The binder covers a largely hydrophobic patch of a bacterial DUF2283 domain-containing protein, formed by several strands, their connecting loops and nearby helical residues. It is an antibody Fv, and all structures and outcomes here are computed predictions of binding, with nothing measured.

Target sequence: MTDVTCDPEADAVHVRIGQGQIAKTQEAGPFIYDFDAEGRILGSEILSAKHVLAPGDWLAAPVPKAPRSDAAE

Starting design: VH: EVQLVQSGAEVKKPGESLKISCQAFGYSFIDEVIEWIRQMPGQGLEWIGLIMPVVSITNYNENFKGQATLSADKSSSTAYLQWSSLKASDTAMYFCARPDIGYGDIFGLSYWGQGTMVTVSS VL: DVVMTQTPLSLPVTPGEPASISCTSGQSLVNSDGDTFLHWYLQKPGQSPKLLIYKASNRASGVPDRFSGSGSGTDFTLKISRVEAEDVGVYFCSQFRQWPMTFGQGTKLEIK

Folding the sequences together gives this model.
């Protein structure tokens, strides 16, 4: 399972590195890094991915999943 | 101890290709970007681009798109810079570097490799 | 690209005397959270650059307190309160507020 998602409508890529709640973000070049309250890295976000990133495996990354109910039919 | 160790100096002819390695020690290679910078003799620094090894996501200075290719081998904790069709003007010292990221902050380029001198001459 | 301009480009200094290097950027280096993405590096002869100052005013680990950085927005200064022989090298400012990363031309500090 890759820890990368690509939202083609938002033109955004997200890389998941750790688990937790985002308390702070910081920019570094083309990346926005997410940190928890203790300052541990949780992930990175890249906006305008088509302009910023070279073509690569991220183009085939899964679309982000919304929370889903288990309302099976 | 964080350490970046680069491959040795190279002498090339115009039109040849280049592949430089940068092996990482003392940290989780997957979690941090590797950036590449070059310095032509007697001149300043040029940023070439970066790679996020965990997913092989790359970002390039527009001046070097089509010439530079960044890659990473996660199993050996090694990043690579490839350069196609070298010109004499590509003679430079090539550095890999990484920022210090963590503790809720982003620092400058805290760790640099020792540099790889590439000489392109006919 | 954000242009970074350093002055002076050559800085001969008598040991024990202060030194000051200016760096100006073509655009503000401050983000919406107030962080300043201006860093200073020293490249000693025959060595790789080493981080001296990050985010305009914070000394990197192991950097002597005779080094200090100041400024905001577009105008920045690196100061050395008492120059020592080991301070010889080329000083670069850099920014990564905007892509791509760019560097000043360098200031060569020499003992005179």
């Amino acid at each position: 399972m890759t820890d990368v998602t690509c939202d083609p409508e938002a033109d955004a890529v997200h890389v998941r590195i750790g688990q937790g709640q985002i308390a702070k973000t910081q920019e570094a070049g083309p990346f926005i890094y997410d940190f928890d309250a203790e300052g541990r890295i949780l992930g990175s976000e890249i906006l305008s991915a088509k302009h910023v990133l070279a073509p690569g495996d991220w183009l085939a990354a899964p679309v982000p999943k919304a929370p889903r109910s288990d309302a099976a039919e | 101890e964080v350490q970046l160790v680069q491959s040795g100096a190279e002498v090339k002819k115009p039109g040849e290709s280049l592949k430089i390695s940068c092996q990482a020690f003392g940290y989780s290679f997957i979690d941090e970007v590797i950036e590449w910078i070059r310095q032509m003799p007697g001149q300043g620094l040029e940023w070439i681009g970066l790679i996020m090894p965990v997913v092989s996501i790359t970002n390039y200075n527009e001046n070097f798109k089509g010439q530079a290719t960044l890659s990473a081998d996660k199993s050996s904790s090694t990043a690579y810079l490839q350069w196609s069709s070298l010109k004499a003007s590509d003679t430079a010292m090539y550095f890999c570097a990484r920022p210090d990221i963590g503790y809720g902050d982003i620092f400058g380029l805290s760790y640099w490799g020792q540099g790889t001198m590439v000489t392109v001459s006919s | 690209d954000v242009v970074m301009t350093q002055t002076p480009l050559s800085l001969p200094v008598t040991p024990g005397e202060p030194a000051s290097i200016s760096c100006t950027s073509g655009q503000s280096l401050v983000n919406s959270d107030g962080d300043t993405f201006l860093h200073w590096y020293l490249q000693k002869p025959g060595q790789s650059p080493k981080l001296l100052i990050y985010k305009a005013s914070n000394r990197a680990s192991g950097v002597p307190d005779r080094f200090s950085g100041s400024g905001s927005g577009t105008d920045f200064t690196l100061k050395i309160s008492r120059v020592e022989a080991e301070d010889v090298g080329v000083y670069f400012c850099s920014q990564f507020r905007q892509w791509p990363m760019t560097f000043g031309q360098g200031t060569k500090l020499e003992i005179k």

Binder residues carry the prefix H: (heavy) or L: (light), and target residues have none; numbering runs sequentially along each chain. At the outset, CDR-H2 lies against Val4, Val15, Phe31 and the stretch from Val52 to Trp58. CDR-H3 reaches Lys24, Gln26, Tyr33 and Phe35, while the light chain covers Glu27 to Pro30. The starting design is the first running best.

## Variant 1

The edits are H:Leu50Thr, L:Asp33Lys and L:Phe96Pro. H:Leu50 rests on Phe31, L:Phe96 lies against Gly29 and Pro30, and L:Asp33 has no stable partner. The predicted effect is neutral, so the starting design stays. H:Thr50 still meets Phe31, L:Lys33 hydrogen-bonds to Thr25, and L:Pro96 makes a backbone bond with Gly29. The salt bridge from L:Arg97 to Glu27 disappears, so gains and losses may cancel.

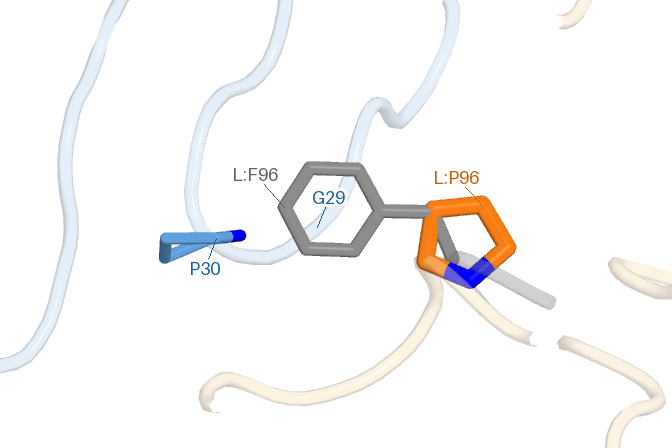
L:Phe96Pro beside Gly29 and Pro30, with the old side chain gray, the new one orange and target residues blue. Dashes in these pictures mark polar contacts in a single prediction; only those that persist from model to model count as bonds in the text.

## Variant 2

H:Val33Pro, H:Leu50Pro and H:Ile106Asp come together. H:Val33 grazes Tyr33, H:Leu50 contacts Phe31, and H:Ile106 sits against Gln26, Ala28 and Tyr33. The predicted effect is negative, and no reliable binding pose emerges. Two prolines could distort the heavy chain, and aspartate puts charge where a hydrocarbon side chain fitted.

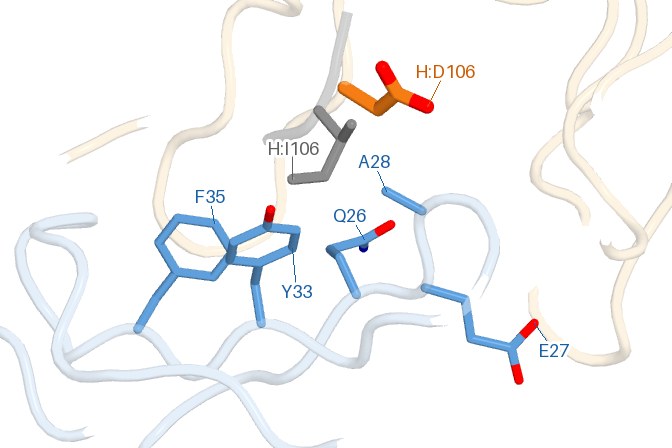
H:Ile106Asp, laid onto the earlier design's pose, near Gln26, Ala28 and Tyr33.

## Variant 3

This variant combines H:Met52Phe, H:Gly102Thr and L:Asp33Ser. H:Met52 lies on Val15 and Phe31, H:Gly102 skims Phe35 and Gly39, and L:Asp33 holds nothing steadily. With a positive predicted effect, it becomes the running best.

H:Phe52 reaches Ser44 and Ile46, while the other two new residues make only glancing contact. H:Ile57 gains Val4 and H:Ile101 gains Ile41, although CDR-H3 gives up its backbone bonds to Gly39 and Lys24. A rigid ring may fill this hydrophobic surface better than flexible methionine, but that edit is not isolated.

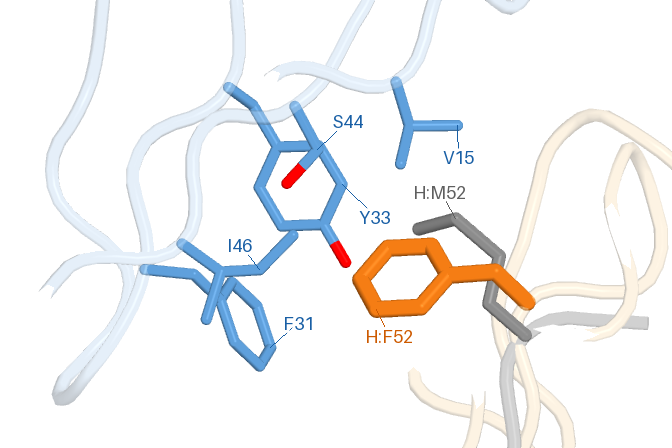
H:Met52Phe among Val15, Phe31, Ser44 and Ile46.

## Variant 4

Three leucines enter: H:Phe107Leu, L:Arg97Leu and L:Trp99Leu. H:Phe107 has no lasting target contact, L:Arg97 now only brushes Gly29 and Pro30, and L:Trp99 spans Pro30, Phe31 and Val52. The predicted effect is negative. L:Leu99 keeps Pro30 and Val52 but loses Phe31, suggesting that it is too small to replace the indole.

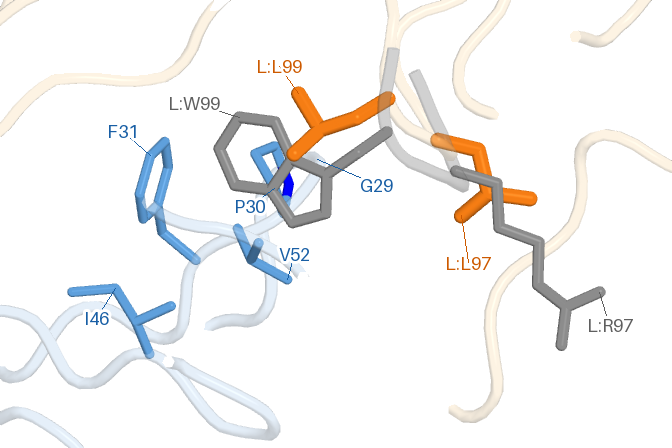
L:Trp99Leu and L:Arg97Leu near Pro30, Phe31 and Val52.

## Variant 5

Next come H:Phe52Ser, L:Ser33Tyr and L:Phe37Trp. H:Phe52 covers Ser44 and Ile46, L:Ser33 grazes Glu27, and L:Phe37 lies on Ala28 and Gly29. The predicted effect is strongly negative, with no dependable pose. Serine probably leaves a hydrophobic gap, while the larger light-chain rings may crowd the target's loop.

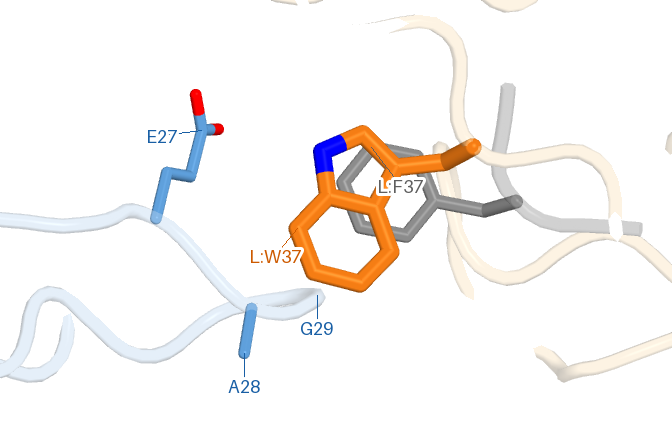
L:Phe37Trp beside Glu27, Ala28 and Gly29.

## Variant 6

The edits are H:Asp105Glu, L:Phe37Leu and L:Phe96Trp. H:Asp105 just reaches Gln26, while L:Phe37 meets Ala28 and Gly29 and L:Phe96 meets Pro30 and Phe31. Here the predicted effect is strongly negative, and the placement of the Fv is uncertain. Shrinking one ring and enlarging the other may spoil their joint fit around the loop.

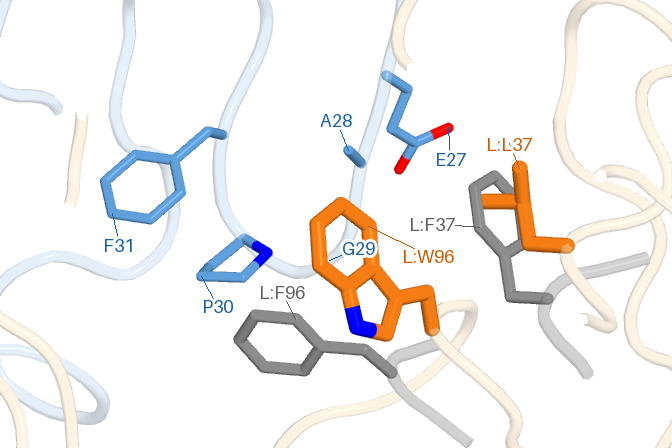
L:Phe96Trp and L:Phe37Leu around the stretch from Glu27 to Phe31.

## Variant 7

H:Ile101His is joined by H:Asp105Gly and L:Ser32Arg. H:Ile101 nestles against Tyr33, Phe35 and Ile41, H:Asp105 skims Gln26, and L:Ser32 has no regular partner. A strongly negative predicted effect follows, without a trustworthy pose. Polar histidine may suit that greasy cluster poorly, and glycine could loosen CDR-H3.

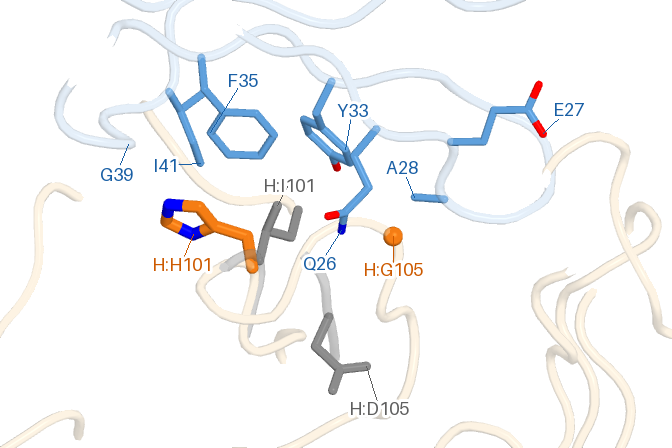
H:Ile101His and H:Asp105Gly, laid onto the earlier design's pose, near Gln26, Tyr33, Phe35 and Ile41.

## Variant 8

This set is H:Val33Gln, H:Ile57Leu and L:Phe96Ile. H:Val33 brushes Tyr33, H:Ile57 bridges Val4, Leu53 and Trp58, and L:Phe96 rests on Pro30 and Phe31. The predicted effect is negative. H:Gln33 hydrogen-bonds to Tyr33 and L:Ile96 bonds to the Gly29 backbone, but H:Leu57 retains only Leu53, and CDR-H3 sheds packing on Lys24, Phe35 and Ile41. The added bonds apparently fail to repay the lost packing.

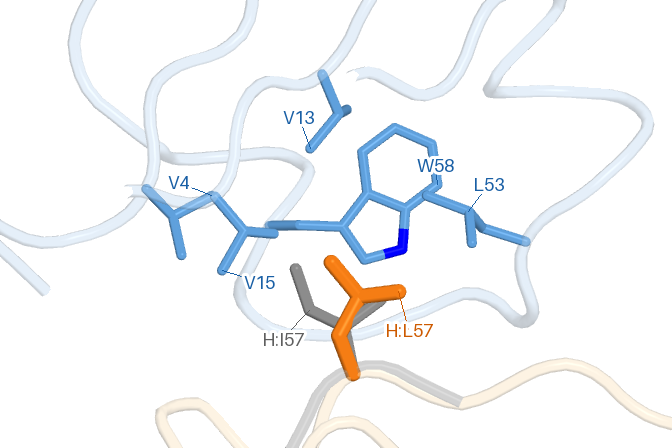
H:Ile57Leu near Val4, Leu53 and Trp58.

## Variant 9

All three edits fall in CDR-H3: H:Tyr103Ile, H:Gly104Asp and H:Ile106Val. H:Tyr103 lies against Lys24 and Phe35, the H:Gly104 backbone bonds to Gln26, and H:Ile106 by now has no firm contact. The predicted effect is positive, and these edits pass into the running best.

H:Ile103 contacts Lys24, Phe35 and Gly39, and its backbone bonds to Lys24 and Gln26. H:Val106 settles on Gln26 and Ala28, while H:Asp104 only grazes Gln26. CDR-H1 also gains Ile17, Tyr33 and Ile41. Compact branched side chains may let the heavy chain seat more closely.

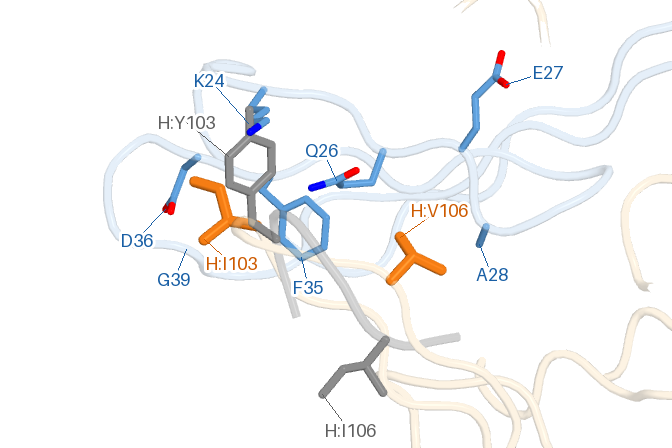
H:Tyr103Ile and H:Ile106Val near Lys24, Gln26, Ala28 and Phe35.

## Variant 10

Here the edits are H:Asp31Gly, L:Gln98Arg and L:Trp99Tyr. H:Asp31 touches Ile41 and bonds to Tyr33 through its backbone, L:Gln98 skims Pro30, and L:Trp99 covers Pro30, Phe31 and Val52. The predicted effect is strongly negative. H:Gly31 keeps the backbone bond but loses Ile41, and L:Tyr99 misses Phe31, as leucine did. L:Phe96 also leaves Phe31, so thinner coverage of that ring may contribute.

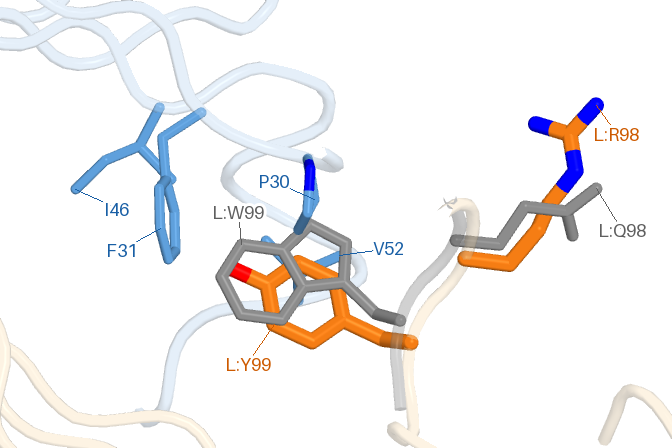
L:Trp99Tyr and L:Gln98Arg near Pro30, Phe31 and Val52.

## Variant 11

H:Glu32Leu, H:Thr58Val and H:Ile101Val are tried together. H:Glu32 brushes Tyr33 and Ile41, H:Thr58 pairs with the Ala54 backbone, and H:Ile101 contacts Ala28, Phe31, Tyr33 and Phe35. The predicted effect is positive, making this the running best.

H:Leu32 packs against Tyr33 and Ile41, H:Val58 preserves the backbone bond, and H:Val101 keeps its predecessor's partners except Phe31. H:Asp31 loses its bond to Tyr33. Replacing a carboxylate beside hydrophobic residues is a plausible source of the gain, though the three edits cannot be separated.

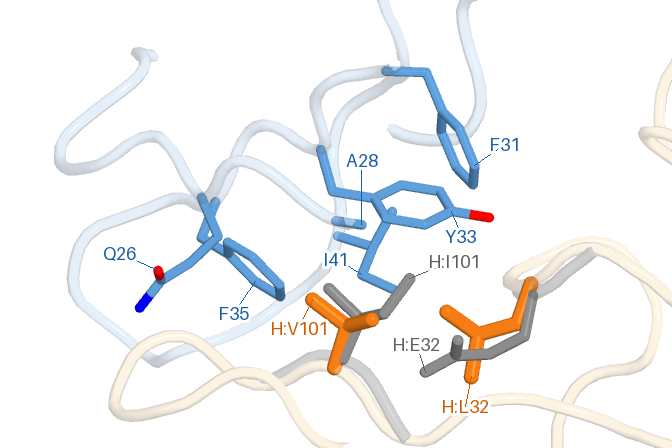
H:Ile101Val and H:Glu32Leu near Tyr33, Phe35 and Ile41.

## Variant 12

The edits are H:Leu50Met, H:Ile57Val and L:Asn31Met. H:Leu50 touches Phe31, H:Ile57 spans Val4, Leu53 and Trp58, and L:Asn31 hydrogen-bonds to Glu27. This time the predicted effect is negative. H:Met50 keeps Phe31, but H:Val57 holds only Leu53. L:Met31 lies on Glu27 and Ala28 without the hydrogen bond, though neighboring backbone bonds to Glu27 appear. The shorter reach of H:Val57 may be part of the cost.

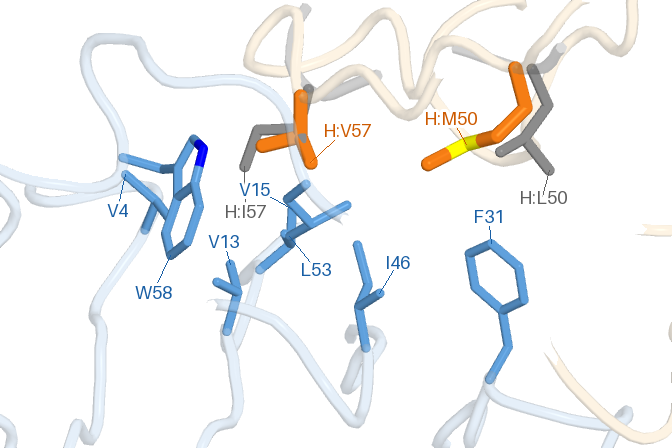
H:Ile57Val and H:Leu50Met near Val4, Phe31, Leu53 and Trp58.

## Variant 13

This variant carries H:Asp31Gly, H:Val55Ile and H:Thr102Pro. H:Asp31 rests on Ile41, H:Val55 fits against Val4 and Val15, and the H:Thr102 backbone bonds to Gln26. Its predicted effect is strongly negative. H:Ile55 trades Val15 for Asp57, and H:Gly31 scarcely reaches Ile41. Proline, which has no amide hydrogen, loses the Gln26 bond and may reshape the loop, since H:Ile103 also loses its Gln26 bond and its packing on Lys24 and Phe35.

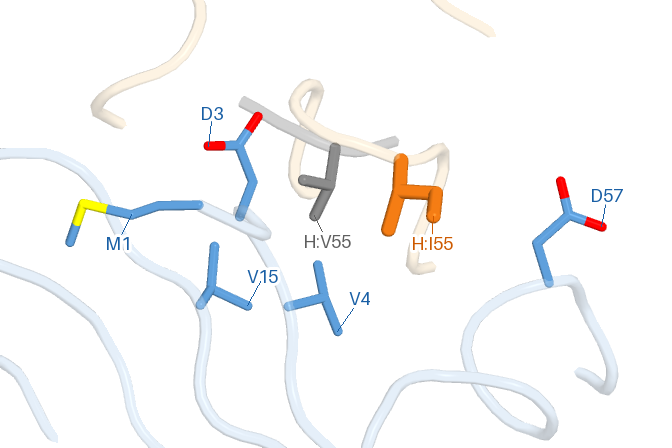
H:Val55Ile near Val4, Val15 and Asp57.

## Variant 14

H:Val33Ser accompanies L:Asn31Leu and L:Ser32Tyr. H:Val33 contacts Phe31 and bonds to Tyr33 through its backbone, L:Asn31 hydrogen-bonds to Glu27, and L:Ser32 grazes that glutamate. The predicted effect is strongly negative, leaving no credible pose. The edits plausibly mismatch both sites, placing a polar group by Phe31 and hydrophobic bulk by Glu27.

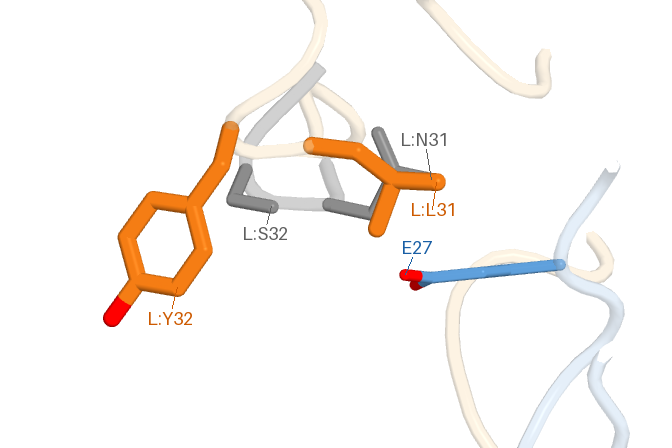
L:Asn31Leu and L:Ser32Tyr beside Glu27.

## Variant 15

The edits are H:Asp31Glu, H:Leu32Arg and H:Ile57Leu. H:Asp31 touches Ile41, H:Leu32 covers Tyr33 and Ile41, and H:Ile57 meets Val4, Leu53 and Trp58. The predicted effect is negligible, and the running best stands. H:Glu31 keeps Ile41, H:Arg32 keeps Tyr33, and H:Leu57 holds Leu53 and Trp58. Arginine's aliphatic stem may partly stand in for leucine, and new contacts from H:Val54 to Val15 and H:Val101 to Gln26 may offset the losses.

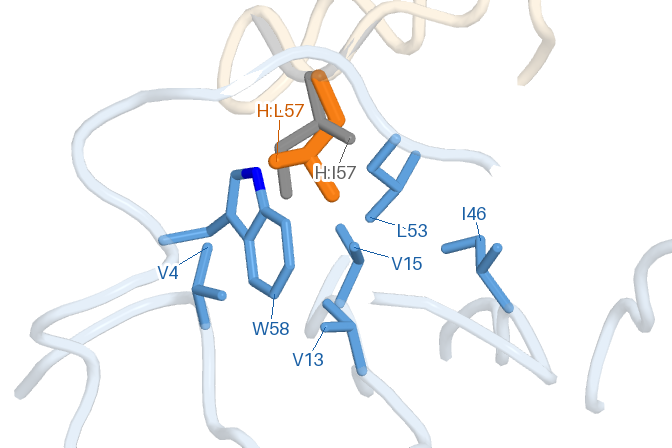
H:Ile57Leu beside Val4, Leu53 and Trp58.

## Variant 16

Three side chains grow: H:Ile30Phe, H:Val55Leu and H:Thr102Tyr. H:Ile30 lies on Ile17, H:Val55 on Val4 and Val15, and H:Thr102 makes its backbone bond to Gln26. The predicted effect is strongly negative. H:Phe30 only skims Ile17, H:Leu55 loses Val15, and both H:Tyr102 and H:Ile103 lose their Gln26 bonds. The extra bulk seems to pry the heavy-chain loops away.

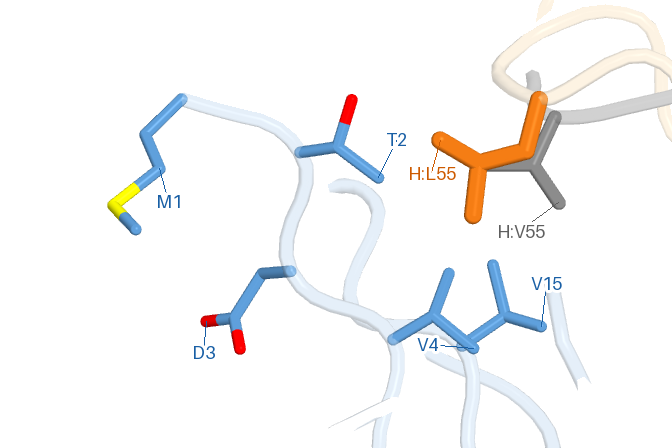
H:Val55Leu near Val4 and Val15.

## Variant 17

H:Asn59Asp is combined with L:Phe37Leu and L:Phe96Trp. H:Asn59 hydrogen-bonds to the Val52 backbone, L:Phe37 meets Glu27 and Gly29, and L:Phe96 meets Pro30 and Phe31. The predicted effect proves strongly negative. H:Asp59 touches Val52 and Leu53 but loses the bond, probably because it cannot donate one. L:Leu37 comes away from the target and L:Trp96 shifts to Ala28. This light-chain pair also appears in variant 6, which makes it suspect.

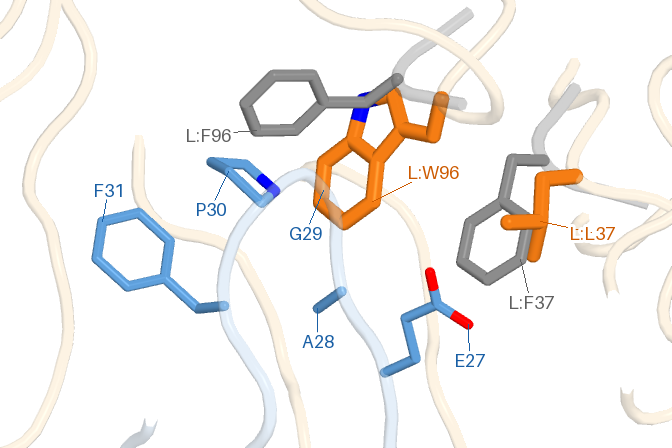
L:Phe96Trp and L:Phe37Leu near Glu27, Ala28, Pro30 and Phe31.

## Variant 18

The edits are H:Ile30Leu, H:Ile57Ala and H:Val106Tyr. H:Ile30 contacts Ile17, H:Ile57 bridges Val4, Leu53 and Trp58, and H:Val106 rests on Gln26 and Ala28. Together they have a strongly negative predicted effect. H:Leu30 leaves Ile17, H:Ala57 retains only Leu53, and H:Tyr106 only Ala28. Alanine likely underfills its site, while tyrosine may displace CDR-H3, where H:Thr102 loses its Gln26 bond.

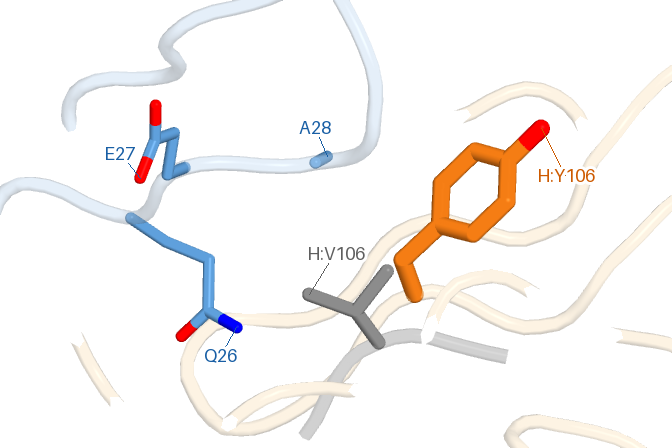
H:Val106Tyr beside Gln26, Glu27 and Ala28.

## What the target wants

The overall best is variant 11, which also carries the edits of variants 3 and 9. Its interface is confidently modelled, and it is predicted to bind far better than the starting design.

Final design: VH: EVQLVQSGAEVKKPGESLKISCQAFGYSFIDLVIEWIRQMPGQGLEWIGLIFPVVSIVNYNENFKGQATLSADKSSSTAYLQWSSLKASDTAMYFCARPDVTIDDVFGLSYWGQGTMVTVSS VL: DVVMTQTPLSLPVTPGEPASISCTSGQSLVNSSGDTFLHWYLQKPGQSPKLLIYKASNRASGVPDRFSGSGSGTDFTLKISRVEAEDVGVYFCSQFRQWPMTFGQGTKLEIK

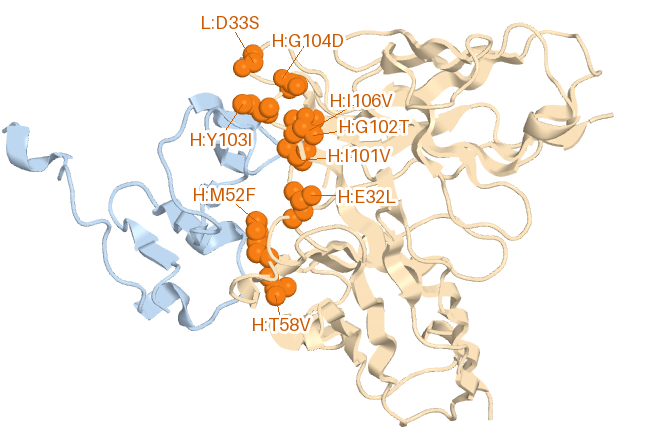
The whole final complex, with the target pale blue, the binder pale orange and side chains that differ from the start as orange spheres.

Because edits always come in groups, these preferences are inferences. The predictions favor closely fitted hydrophobic side chains: H:Phe52 against Phe31, Ser44 and Ile46, H:Val55 against Val4 and Val15, and H:Ile30 against Ile17. H:Ile57 spans Val4, Leu53 and Trp58, where leucine can be tolerated but smaller residues accompany losses. Around Tyr33, Phe35 and Ile41, they favor compact H:Val101 and H:Ile103, alongside H:Leu32 or possibly arginine. H:Val106 suits Gln26 and Ala28. On the loop from Glu27 to Phe31, they favor aromatic L:Phe37, L:Phe96 and L:Trp99, although proline at L:96 is tolerated in the starting background.

The favored polar anchors are the backbone bonds from H:Thr102 and H:Ile103 to Gln26, H:Val33 to Tyr33 and H:Val58 to Ala54, together with the side-chain bonds from H:Asn59 to Val52 and L:Asn31 to Glu27. The predictions argue against added bulk at H:55 or H:106, proline or tyrosine at H:102, glycine at H:31, small or polar replacements for hydrophobic anchors, and trading away packing for extra hydrogen bonds.